Nanobody substitutions against the glycine cleavage system H protein

Target, the mitochondrial glycine cleavage system H protein: MALRMWASSAANALGVSCAPKSHLLPALSLSRCFSTVLDGLKYASSHEWVKHGGSVATIGITDHAQGHLGDVVFAELPEGGAVSAGKPFASVESVKATSDVNSPISGEIVEVNTKLSDSPGLLNSSPYEEGWMVKVKPSNPAELESLMGSKEYTKFCEEEDAH

Starting nanobody (VHH): EVQLVESGGGLVKPGGSLRLSCAASGFSFRVYDMAWFRQAPGKEREFVSAINVYGSTDYADSVKGRFTISRDNAKNSLYLQMNSLRAEDTAVYYCAAGVRLFAELKYRYWGQGTLVTVSS

The two are predicted to dock like this:
Amino acid sequence: MALRMWASSAANALGVSCAPKSHLLPALSLSRCFSTVLDGLKYASSHEWVKHGGSVATIGITDHAQGHLGDVVFAELPEGGAVSAGKPFASVESVKATSDVNSPISGEIVEVNTKLSDSPGLLNSSPYEEGWMVKVKPSNPAELESLMGSKEYTKFCEEEDAH
Amino acid sequence: EVQLVESGGGLVKPGGSLRLSCAASGFSFRVYDMAWFRQAPGKEREFVSAINVYGSTDYADSVKGRFTISRDNAKNSLYLQMNSLRAEDTAVYYCAAGVRLFAELKYRYWGQGTLVTVSS
């Protein structure tokens, strides 16, 4: 009883972002949900975001990624150490799949979001705020220039979903 | 319009070498993972090699040590250097562009292919 009611409440919170407006707009493919893309961040093609402020960069997964992943039930985060651009640093498990989370940049981990151990659903409900994963001191800042800005990432996601 | 155009295929003797090229246009080449696939007559299309946006490479066991994949983001081009060619390498070779969504790598754009024939 209580588990069903709790799950129903969570489902209601998610339903608004995927309203069935596709019934009013004829499209070549199935209905699509538009994800949120924030200005001022950098984005990897594997769907990680980077917020670079000063000497520290914060890394997480995008709203697009969490939407396709589904409800996250477990996140395995490192305790520290180095990350390398394009290499996995963490893994997430959803009701649909398990996947690696790749670092968009190289550097040294200076902070890990330990709240994700007890509350992995923050990756779904707050991917850009409470759902950040690690903070890194970049070792090669030039790597940020190879990442996408918000406009390029939006187009990239549209191209991916259209086919 | 997205296009992937392969070139460099042809007839070559066993033990010979060939270099395939794939020219990309109509999309941001630098943010896509790239790959080569091949299809021999009467067989299913099979993976040959891939190179991700960071330059990390992967190879099918049958070609490892003989083939080298590379990319040039300034020229929007993908390459496959094929050495020590064998009769079983005879196939149509396809260039593909895709993205990794979690564990699944999906190739969305495909070229028309270039024929490689290895025969004496």

At the site, the binder's CDR1 lies against a target helix bearing Glu152, Phe156, Glu159 and Glu160, and CDR2 rests on target Ala85 and Gly86. CDR3 reaches from that acidic helix to a patch formed by target Ala65, His68, Leu69 and Ser99. Numbering is sequential along each chain and follows no antibody scheme.

All structures and changes in binding here are predicted, not measured. Each step makes substitutions in the incumbent, the best binder so far.

Step 1 changes arginine 30 to tyrosine, valine 31 to serine and phenylalanine 102 to leucine. Arg30 forms a salt bridge with target Glu152 and a hydrogen bond to the target's Ser146 backbone. Val31 bonds through its backbone to target Ser45 and rests on target Met148 and Phe156, while Phe102 covers the patch around target Leu69. Per the predictions, the combination appears to compromise binding. No reliable pose emerges, so the loss cannot be traced to particular contacts.

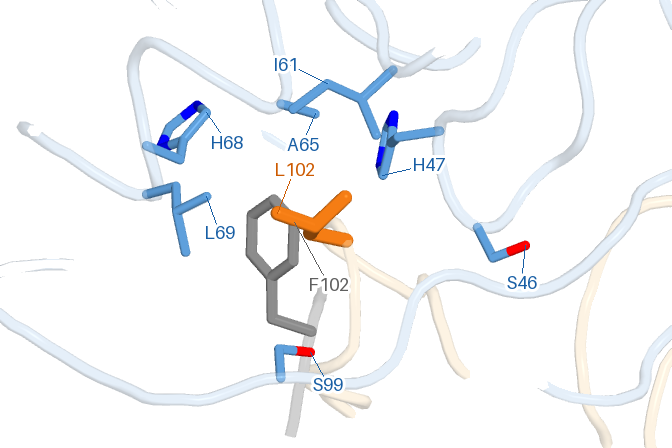
Phenylalanine 102 to leucine, overlaid on the incumbent's pose, with the old side chain gray, the new one orange and target residues including Ile61, Leu69 and Ser99 blue. Here and below, any dashes link polar atoms that lie close in one sampled model; a bond that most other predictions lack is treated as absent in the text.

Step 2 changes arginine 30 to lysine, tyrosine 54 to histidine and phenylalanine 102 to tryptophan. Arg30 pairs with target Glu152, Tyr54 lies on target Ala85 and Gly86, and Phe102 meets target His68 and Leu69. With these substitutions present, predicted binding appears diminished. The variant cannot be placed with confidence. Tryptophan may be too bulky, or lysine a poor stand-in for arginine, but neither is tested alone.

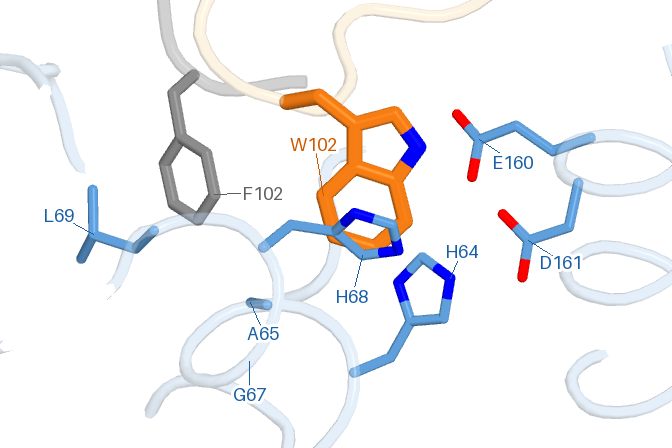
Phenylalanine 102 to tryptophan, overlaid on the incumbent's pose near target Ala65, His68 and Leu69.

Step 3 changes arginine 30 to isoleucine, tyrosine 32 to glutamate and valine 53 to threonine. Beside the Arg30 salt bridge, Tyr32 leans on target Phe156 and hydrogen-bonds to target Glu159, while Val53 grazes target Ser45. Under these substitutions, the interface is expected to become weaker. The pose is uncertain, though removing a positive charge and adding a negative one plausibly suits an acidic helix poorly.

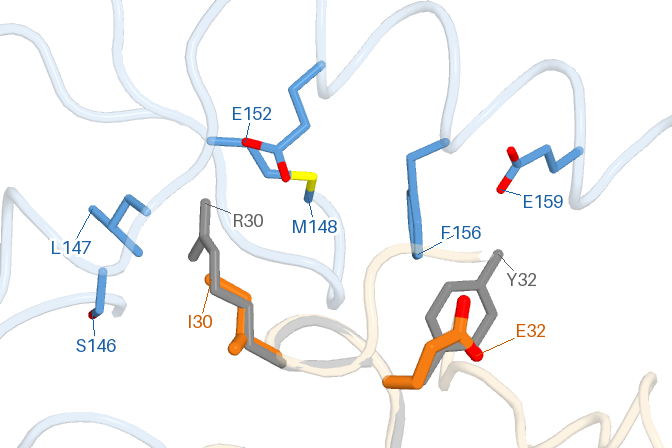
Arginine 30 to isoleucine and tyrosine 32 to glutamate, overlaid on the incumbent's pose near target Glu152, Phe156 and Glu159.

Step 4 changes tyrosine 109 to proline at the end of CDR3, where the tyrosine only brushes target Glu159. As a result, predicted affinity holds, and the incumbent stays. Pro109 makes no lasting contact, and binder Phe102 loses touch with target Ala65. The tyrosine probably contributes little in this pose.

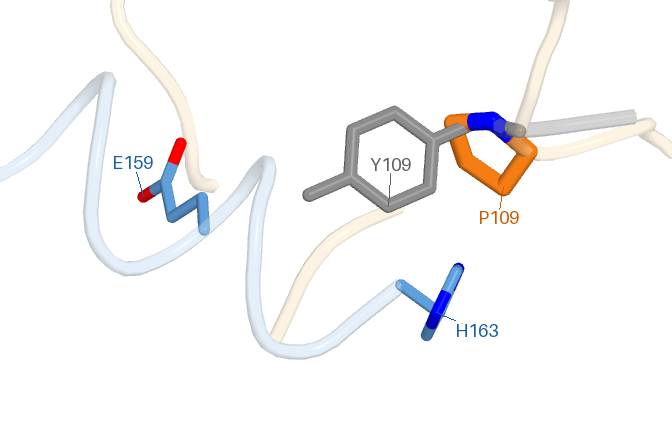
Tyrosine 109 to proline, with target Glu159 and His163.

Step 5 changes serine 28 to methionine and arginine 30 to serine. Both original CDR1 residues make polar contacts with target Glu152. The predicted binding outlook is likely negative. There is no dependable pose to inspect, but depriving that glutamate of its partners is a reasonable explanation.

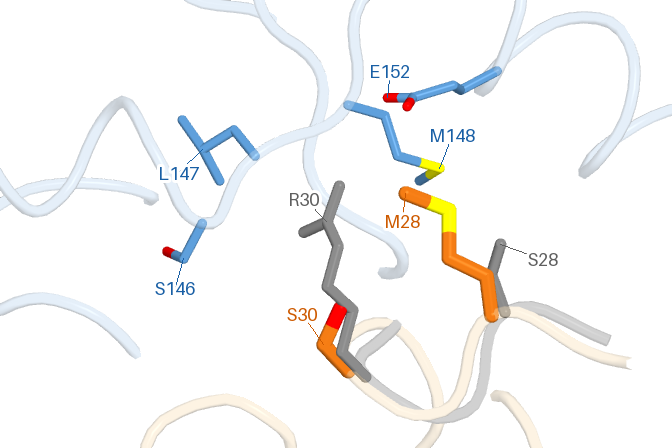
Serine 28 to methionine and arginine 30 to serine, with target Ser146, Met148 and Glu152.

Step 6 changes valine 31 to asparagine, tyrosine 54 to tryptophan and phenylalanine 102 to leucine. Val31 sits on target Met148 and Phe156, Tyr54 on target Ala85 and Gly86, and Phe102 on target Ala65, His68, Leu69 and Ser99. Per the predictions, the combination appears to boost binding greatly, and it becomes the incumbent.

Asn31 keeps the valine's contacts and adds a hydrogen bond to target Glu152, while Trp54 covers the same loop as before. The pose shifts, with Leu102 nestling against target Ile61, Leu69 and Ser99 and bonding backbone to backbone with target Ser46. Binder Ser28 gains a hydrogen bond to target Glu159, and binder Arg100 and Leu101 now meet target Ser46 and Ala65, respectively. The smaller leucine may let CDR3 seat better, although step 1 shows that it does not ensure a gain in every combination.

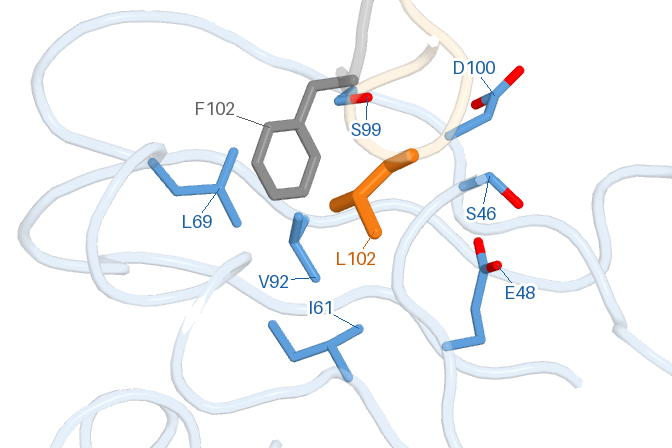
Phenylalanine 102 to leucine, with target Ser46, Ile61, Leu69 and Ser99.

Step 7 changes leucine 102 back to phenylalanine. The leucine touches target Ile61, Leu69 and Ser99, with its backbone bonded to target Ser46. In the presence of phenylalanine, predicted binding appears sharply diminished. The pose moves, and the ring meets target Ala65, Leu69 and Ser99 without the Ile61 contact or the Ser46 bond. Binder Leu101 and Tyr109 also lose packing. This isolates leucine as important in this background, probably because its branched shape fits where a flat ring cannot.

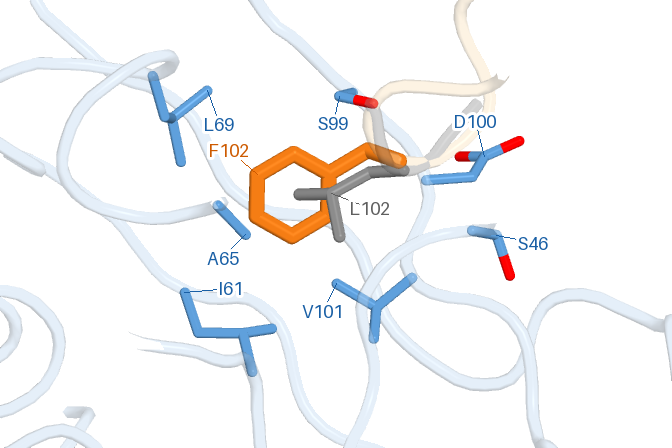
Leucine 102 to phenylalanine, with the incumbent overlaid on the new pose near target Ser46, Ile61, Ala65 and Leu69.

Step 8 changes arginine 100 to leucine and arginine 108 to histidine in CDR3. Arg100 rests on target Ser46, while Arg108 bonds to the backbone of target Glu160 and touches target His163. Under this pair, the interface is expected to become much weaker. Leu100 only skims the surface, and His108 keeps just the histidine contact. Despite some new packing elsewhere, binder Leu102 loses its hold on target Ser46 and Ile61. An unseated loop and reduced positive charge may both contribute.

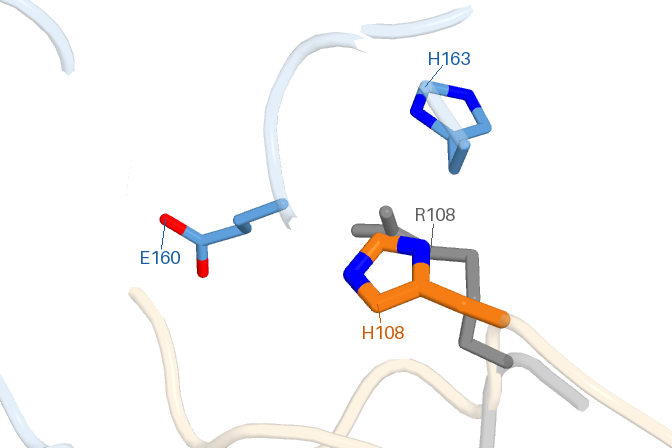
Arginine 108 to histidine, with target Glu160 and His163.

Step 9 changes glutamate 104 to asparagine, at a CDR3 position that hardly reaches target Ser99. As a result, predicted affinity increases, and the substitution is carried forward. Asn104 makes only glancing contact with target Thr98 and Ser99, so contacts do not explain the gain. Shedding a negative charge near an acidic target may help.

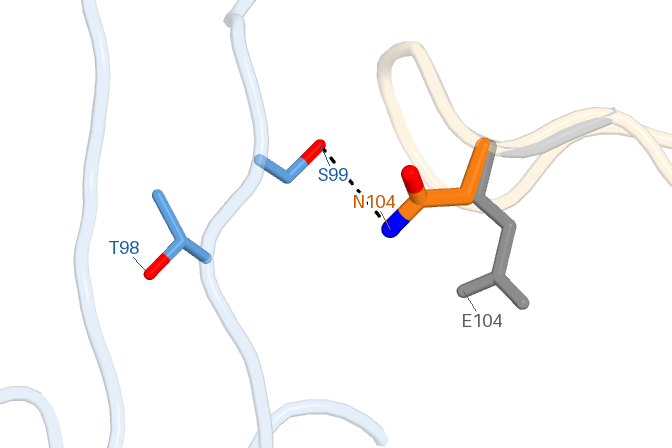
Glutamate 104 to asparagine, with target Thr98 and Ser99.

Step 10 changes tryptophan 54 to phenylalanine, leucine 101 to isoleucine and alanine 103 to glycine. Trp54 covers target Ala85 and Gly86, and Leu101 meets target Ala65 and His68. Ala103 bonds through its backbone to target Ser99 and Asp100 and rests against the latter. The computed binding outlook is likely negative.

Phe54 adds contact with target Pro104, and Ile101 trades target Ala65 for His47. Gly103 keeps the backbone bonds but loses the packing, and binder Leu102 exchanges target Ser99 for Ala65. A looser, more flexible CDR3 could be responsible, though the three effects are not separated.

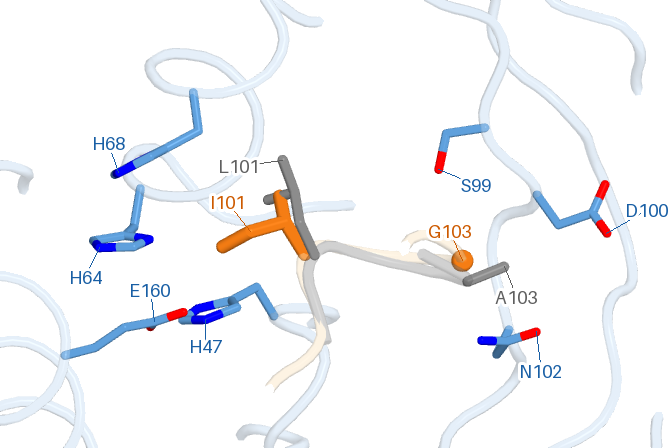
Leucine 101 to isoleucine and alanine 103 to glycine, with target His47, His68, Ser99 and Asp100.

Step 11 changes leucine 101 to phenylalanine and leucine 102 to glutamine. Leu101 lies on target Ala65 and His68, and Leu102 among target Glu48, Ile61, Leu69 and Ser99. Per the predictions, the pair appears to compromise binding severely. No trustworthy pose results. Added bulk at 101 or a polar amide at 102 could disturb the nonpolar packing.

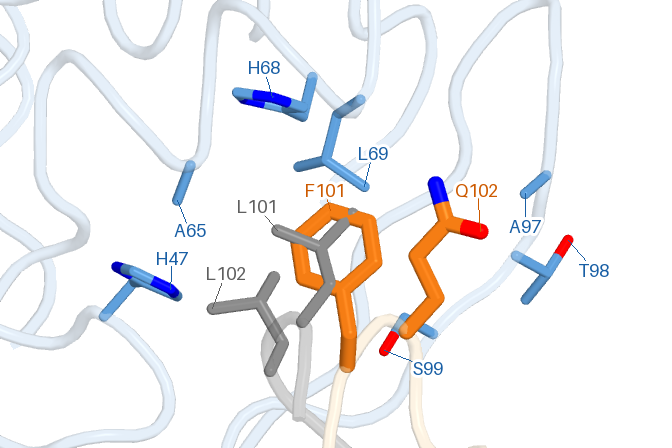
Leucine 101 to phenylalanine and leucine 102 to glutamine, overlaid on the incumbent's pose near target Ala65, His68 and Leu69.

Step 12 changes arginine 108 to threonine. The arginine bonds to the backbone of target Glu160 and leans on target His163. In the presence of threonine, modelled binding appears unaffected, and the incumbent stays. Thr108 still lies against that histidine and bonds to it through the backbone, perhaps offsetting what is lost. A positive charge here therefore seems dispensable.

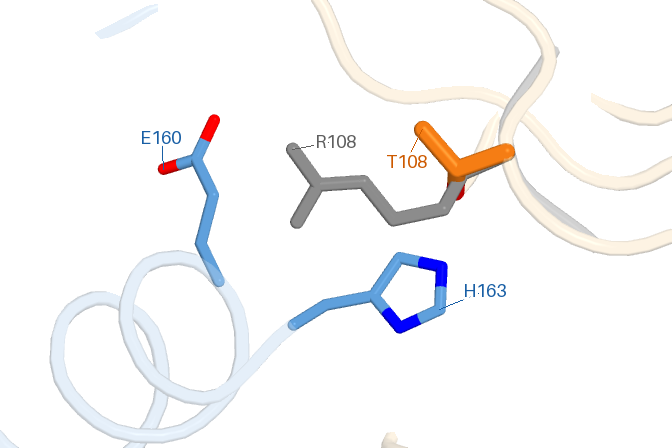
Arginine 108 to threonine, with target Glu160 and His163.

Step 13 changes tyrosine 109 to asparagine. In the incumbent, the tyrosine both rests against and hydrogen-bonds to target His163. Under this substitution, the interface is expected to become neither stronger nor weaker, and tyrosine is retained. Asn109 keeps the hydrogen bond without the packing, suggesting, as in step 4, that the ring matters little.

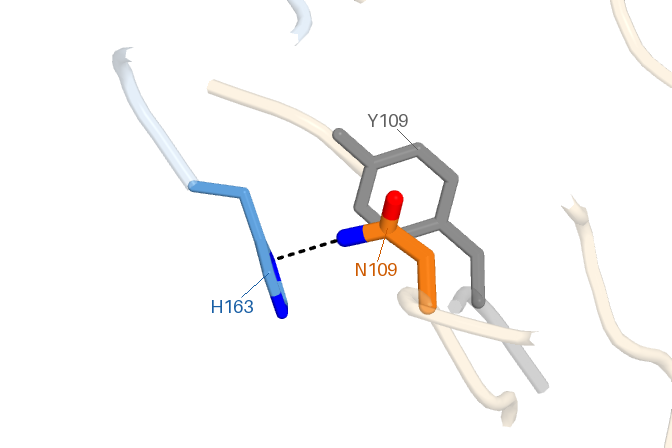
Tyrosine 109 to asparagine, with target His163.

Step 14 changes leucine 102 to glutamine alone, replacing the side chain that contacts target Glu48, Ile61, Leu69 and Ser99. As a result, predicted affinity decreases steeply. The binder has no well-defined placement. Glutamine is close to leucine in size, so the likely cost is burying a polar amide against hydrophobic side chains. This substitution could by itself account for step 11.

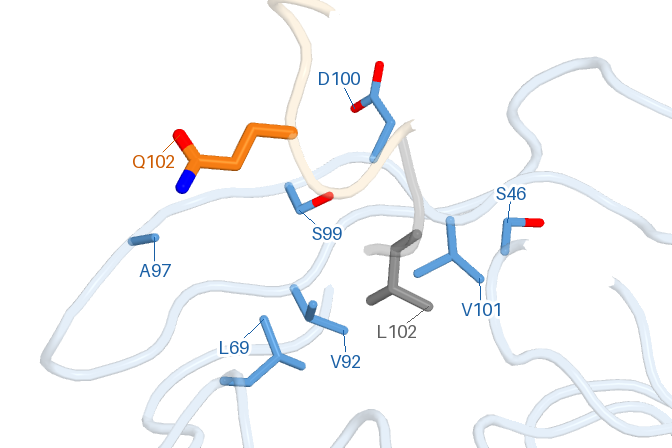
Leucine 102 to glutamine, overlaid on the incumbent's pose near target Ser46, Leu69, Val92 and Ser99.

Step 15 changes valine 99 to threonine and asparagine 104 to methionine in CDR3. Val99 just grazes target Glu160, as Asn104 does target Thr98 and Ser99. The predicted binding outlook is likely positive, and both substitutions enter the incumbent.

Thr99 lies against target Phe156 and Glu160 and hydrogen-bonds to the glutamate, while Met104 settles on target Ala97 and Ser99. Binder Arg108 gains a salt bridge to target Glu160, and binder Leu102 loses contact with target Glu48. Threonine offers a hydroxyl on a valine-like frame and methionine offers nonpolar reach, so either or both may supply the gain.

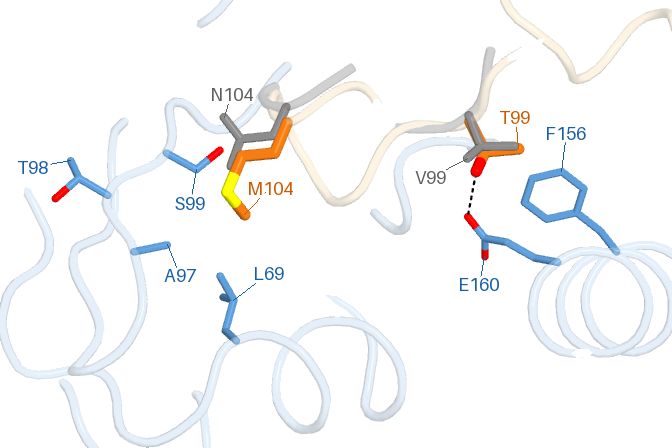
Valine 99 to threonine and asparagine 104 to methionine, with target Ala97, Ser99, Phe156 and Glu160.

Step 16 changes tyrosine 32 to arginine, valine 53 to glutamine and threonine 99 to arginine. Tyr32 and Thr99 both touch target Phe156 and bond to target Glu159 and Glu160, respectively, while Val53 scarcely reaches target Ser45. Per the predictions, the set appears to compromise binding badly.

Arg32 stays on target Phe156 and forms a salt bridge with target Glu160, Gln53 bonds to target Ser45, and Arg99 merely lies against target Glu160. Binder Ser28 and Arg108 each lose hydrogen bonding to the helix. The long arginines may crowd out existing partners, at a cost that complementary charge does not repay.

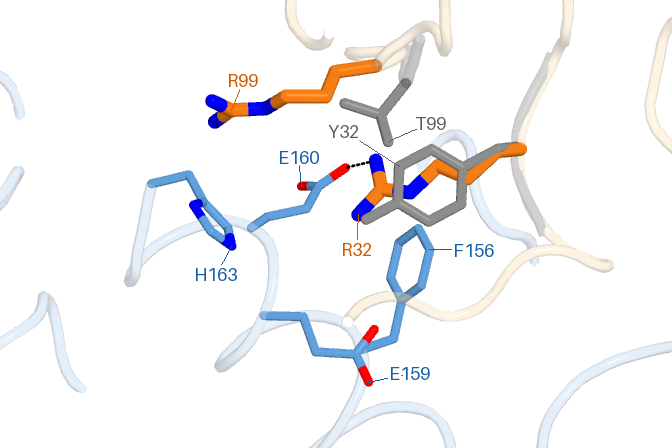
Tyrosine 32 to arginine and threonine 99 to arginine, with target Phe156, Glu159 and Glu160.

Step 17 changes phenylalanine 27 to leucine, arginine 30 to valine and asparagine 31 to glycine in CDR1. Phe27 brushes target Glu159, Arg30 engages target Ser146 and Glu152, and Asn31 contacts target Ser45, Met148, Glu152 and Phe156. With these substitutions present, predicted binding appears greatly diminished. Leu27 and Val30 make no persistent contact, and Gly31 keeps only its backbone bond to target Ser45. Binder Ser28 and Tyr32 also lose their bonds to target Glu159, suggesting that the whole loop loosens.

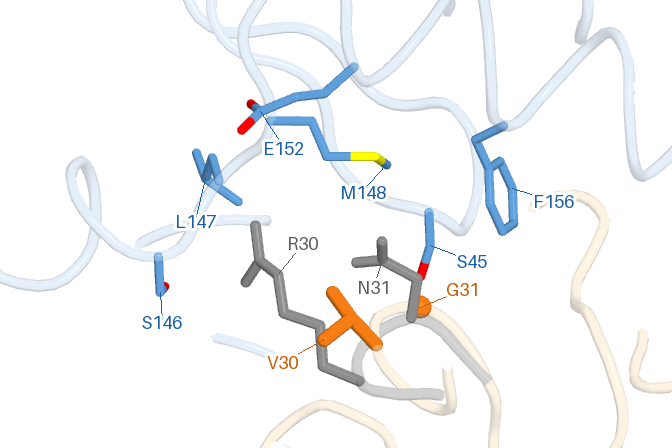
Arginine 30 to valine and asparagine 31 to glycine, with target Ser45, Ser146, Met148, Glu152 and Phe156.

The best design in the series comes from step 15: EVQLVESGGGLVKPGGSLRLSCAASGFSFRNYDMAWFRQAPGKEREFVSAINVWGSTDYADSVKGRFTISRDNAKNSLYLQMNSLRAEDTAVYYCAAGTRLLAMLKYRYWGQGTLVTVSS

It differs from the start by Asn31, Trp54, Thr99, Leu102 and Met104. Its predicted binding is far better, and its interface is modelled with confidence.

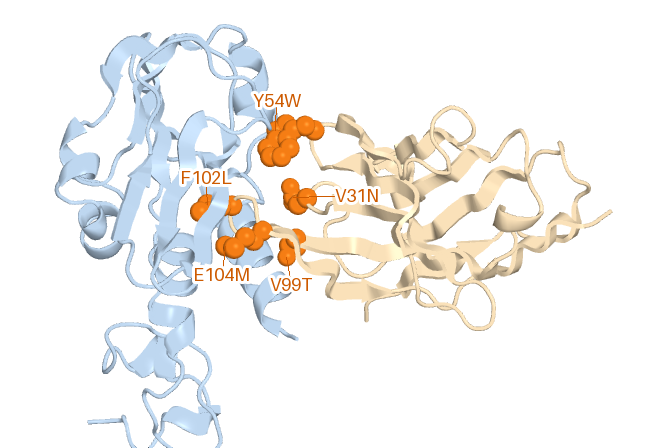
The whole final complex, with the target pale blue, the binder pale orange and side chains that differ from the start as orange spheres.

The predictions most clearly favor leucine at binder position 102, set against target Ile61 and Leu69 with its backbone bonded to target Ser46. Aromatic phenylalanine and polar glutamine each fare far worse. They also favor keeping the neighboring binder residues Arg100, Leu101 and Ala103, although these are changed only in groups. At position 104, neutral asparagine outranks glutamate, and methionine does better still when paired with Thr99.

Along the target's acidic helix, the predictions favor side chains that donate hydrogen bonds to the glutamates while covering target Phe156, as binder Asn31, Tyr32 and Thr99 do, together with binder Arg30 reaching target Glu152. Every variant lacking that arginine ranks lower, though each carries other substitutions. Binder position 54 stays aromatic throughout, with no separate evidence for tryptophan, and positions 108 and 109 tolerate the single substitutions tried. The predictions argue against stripping the polar side chains from CDR1, placing an acidic residue opposite the helix, or crowding it with extra arginines for their charge alone.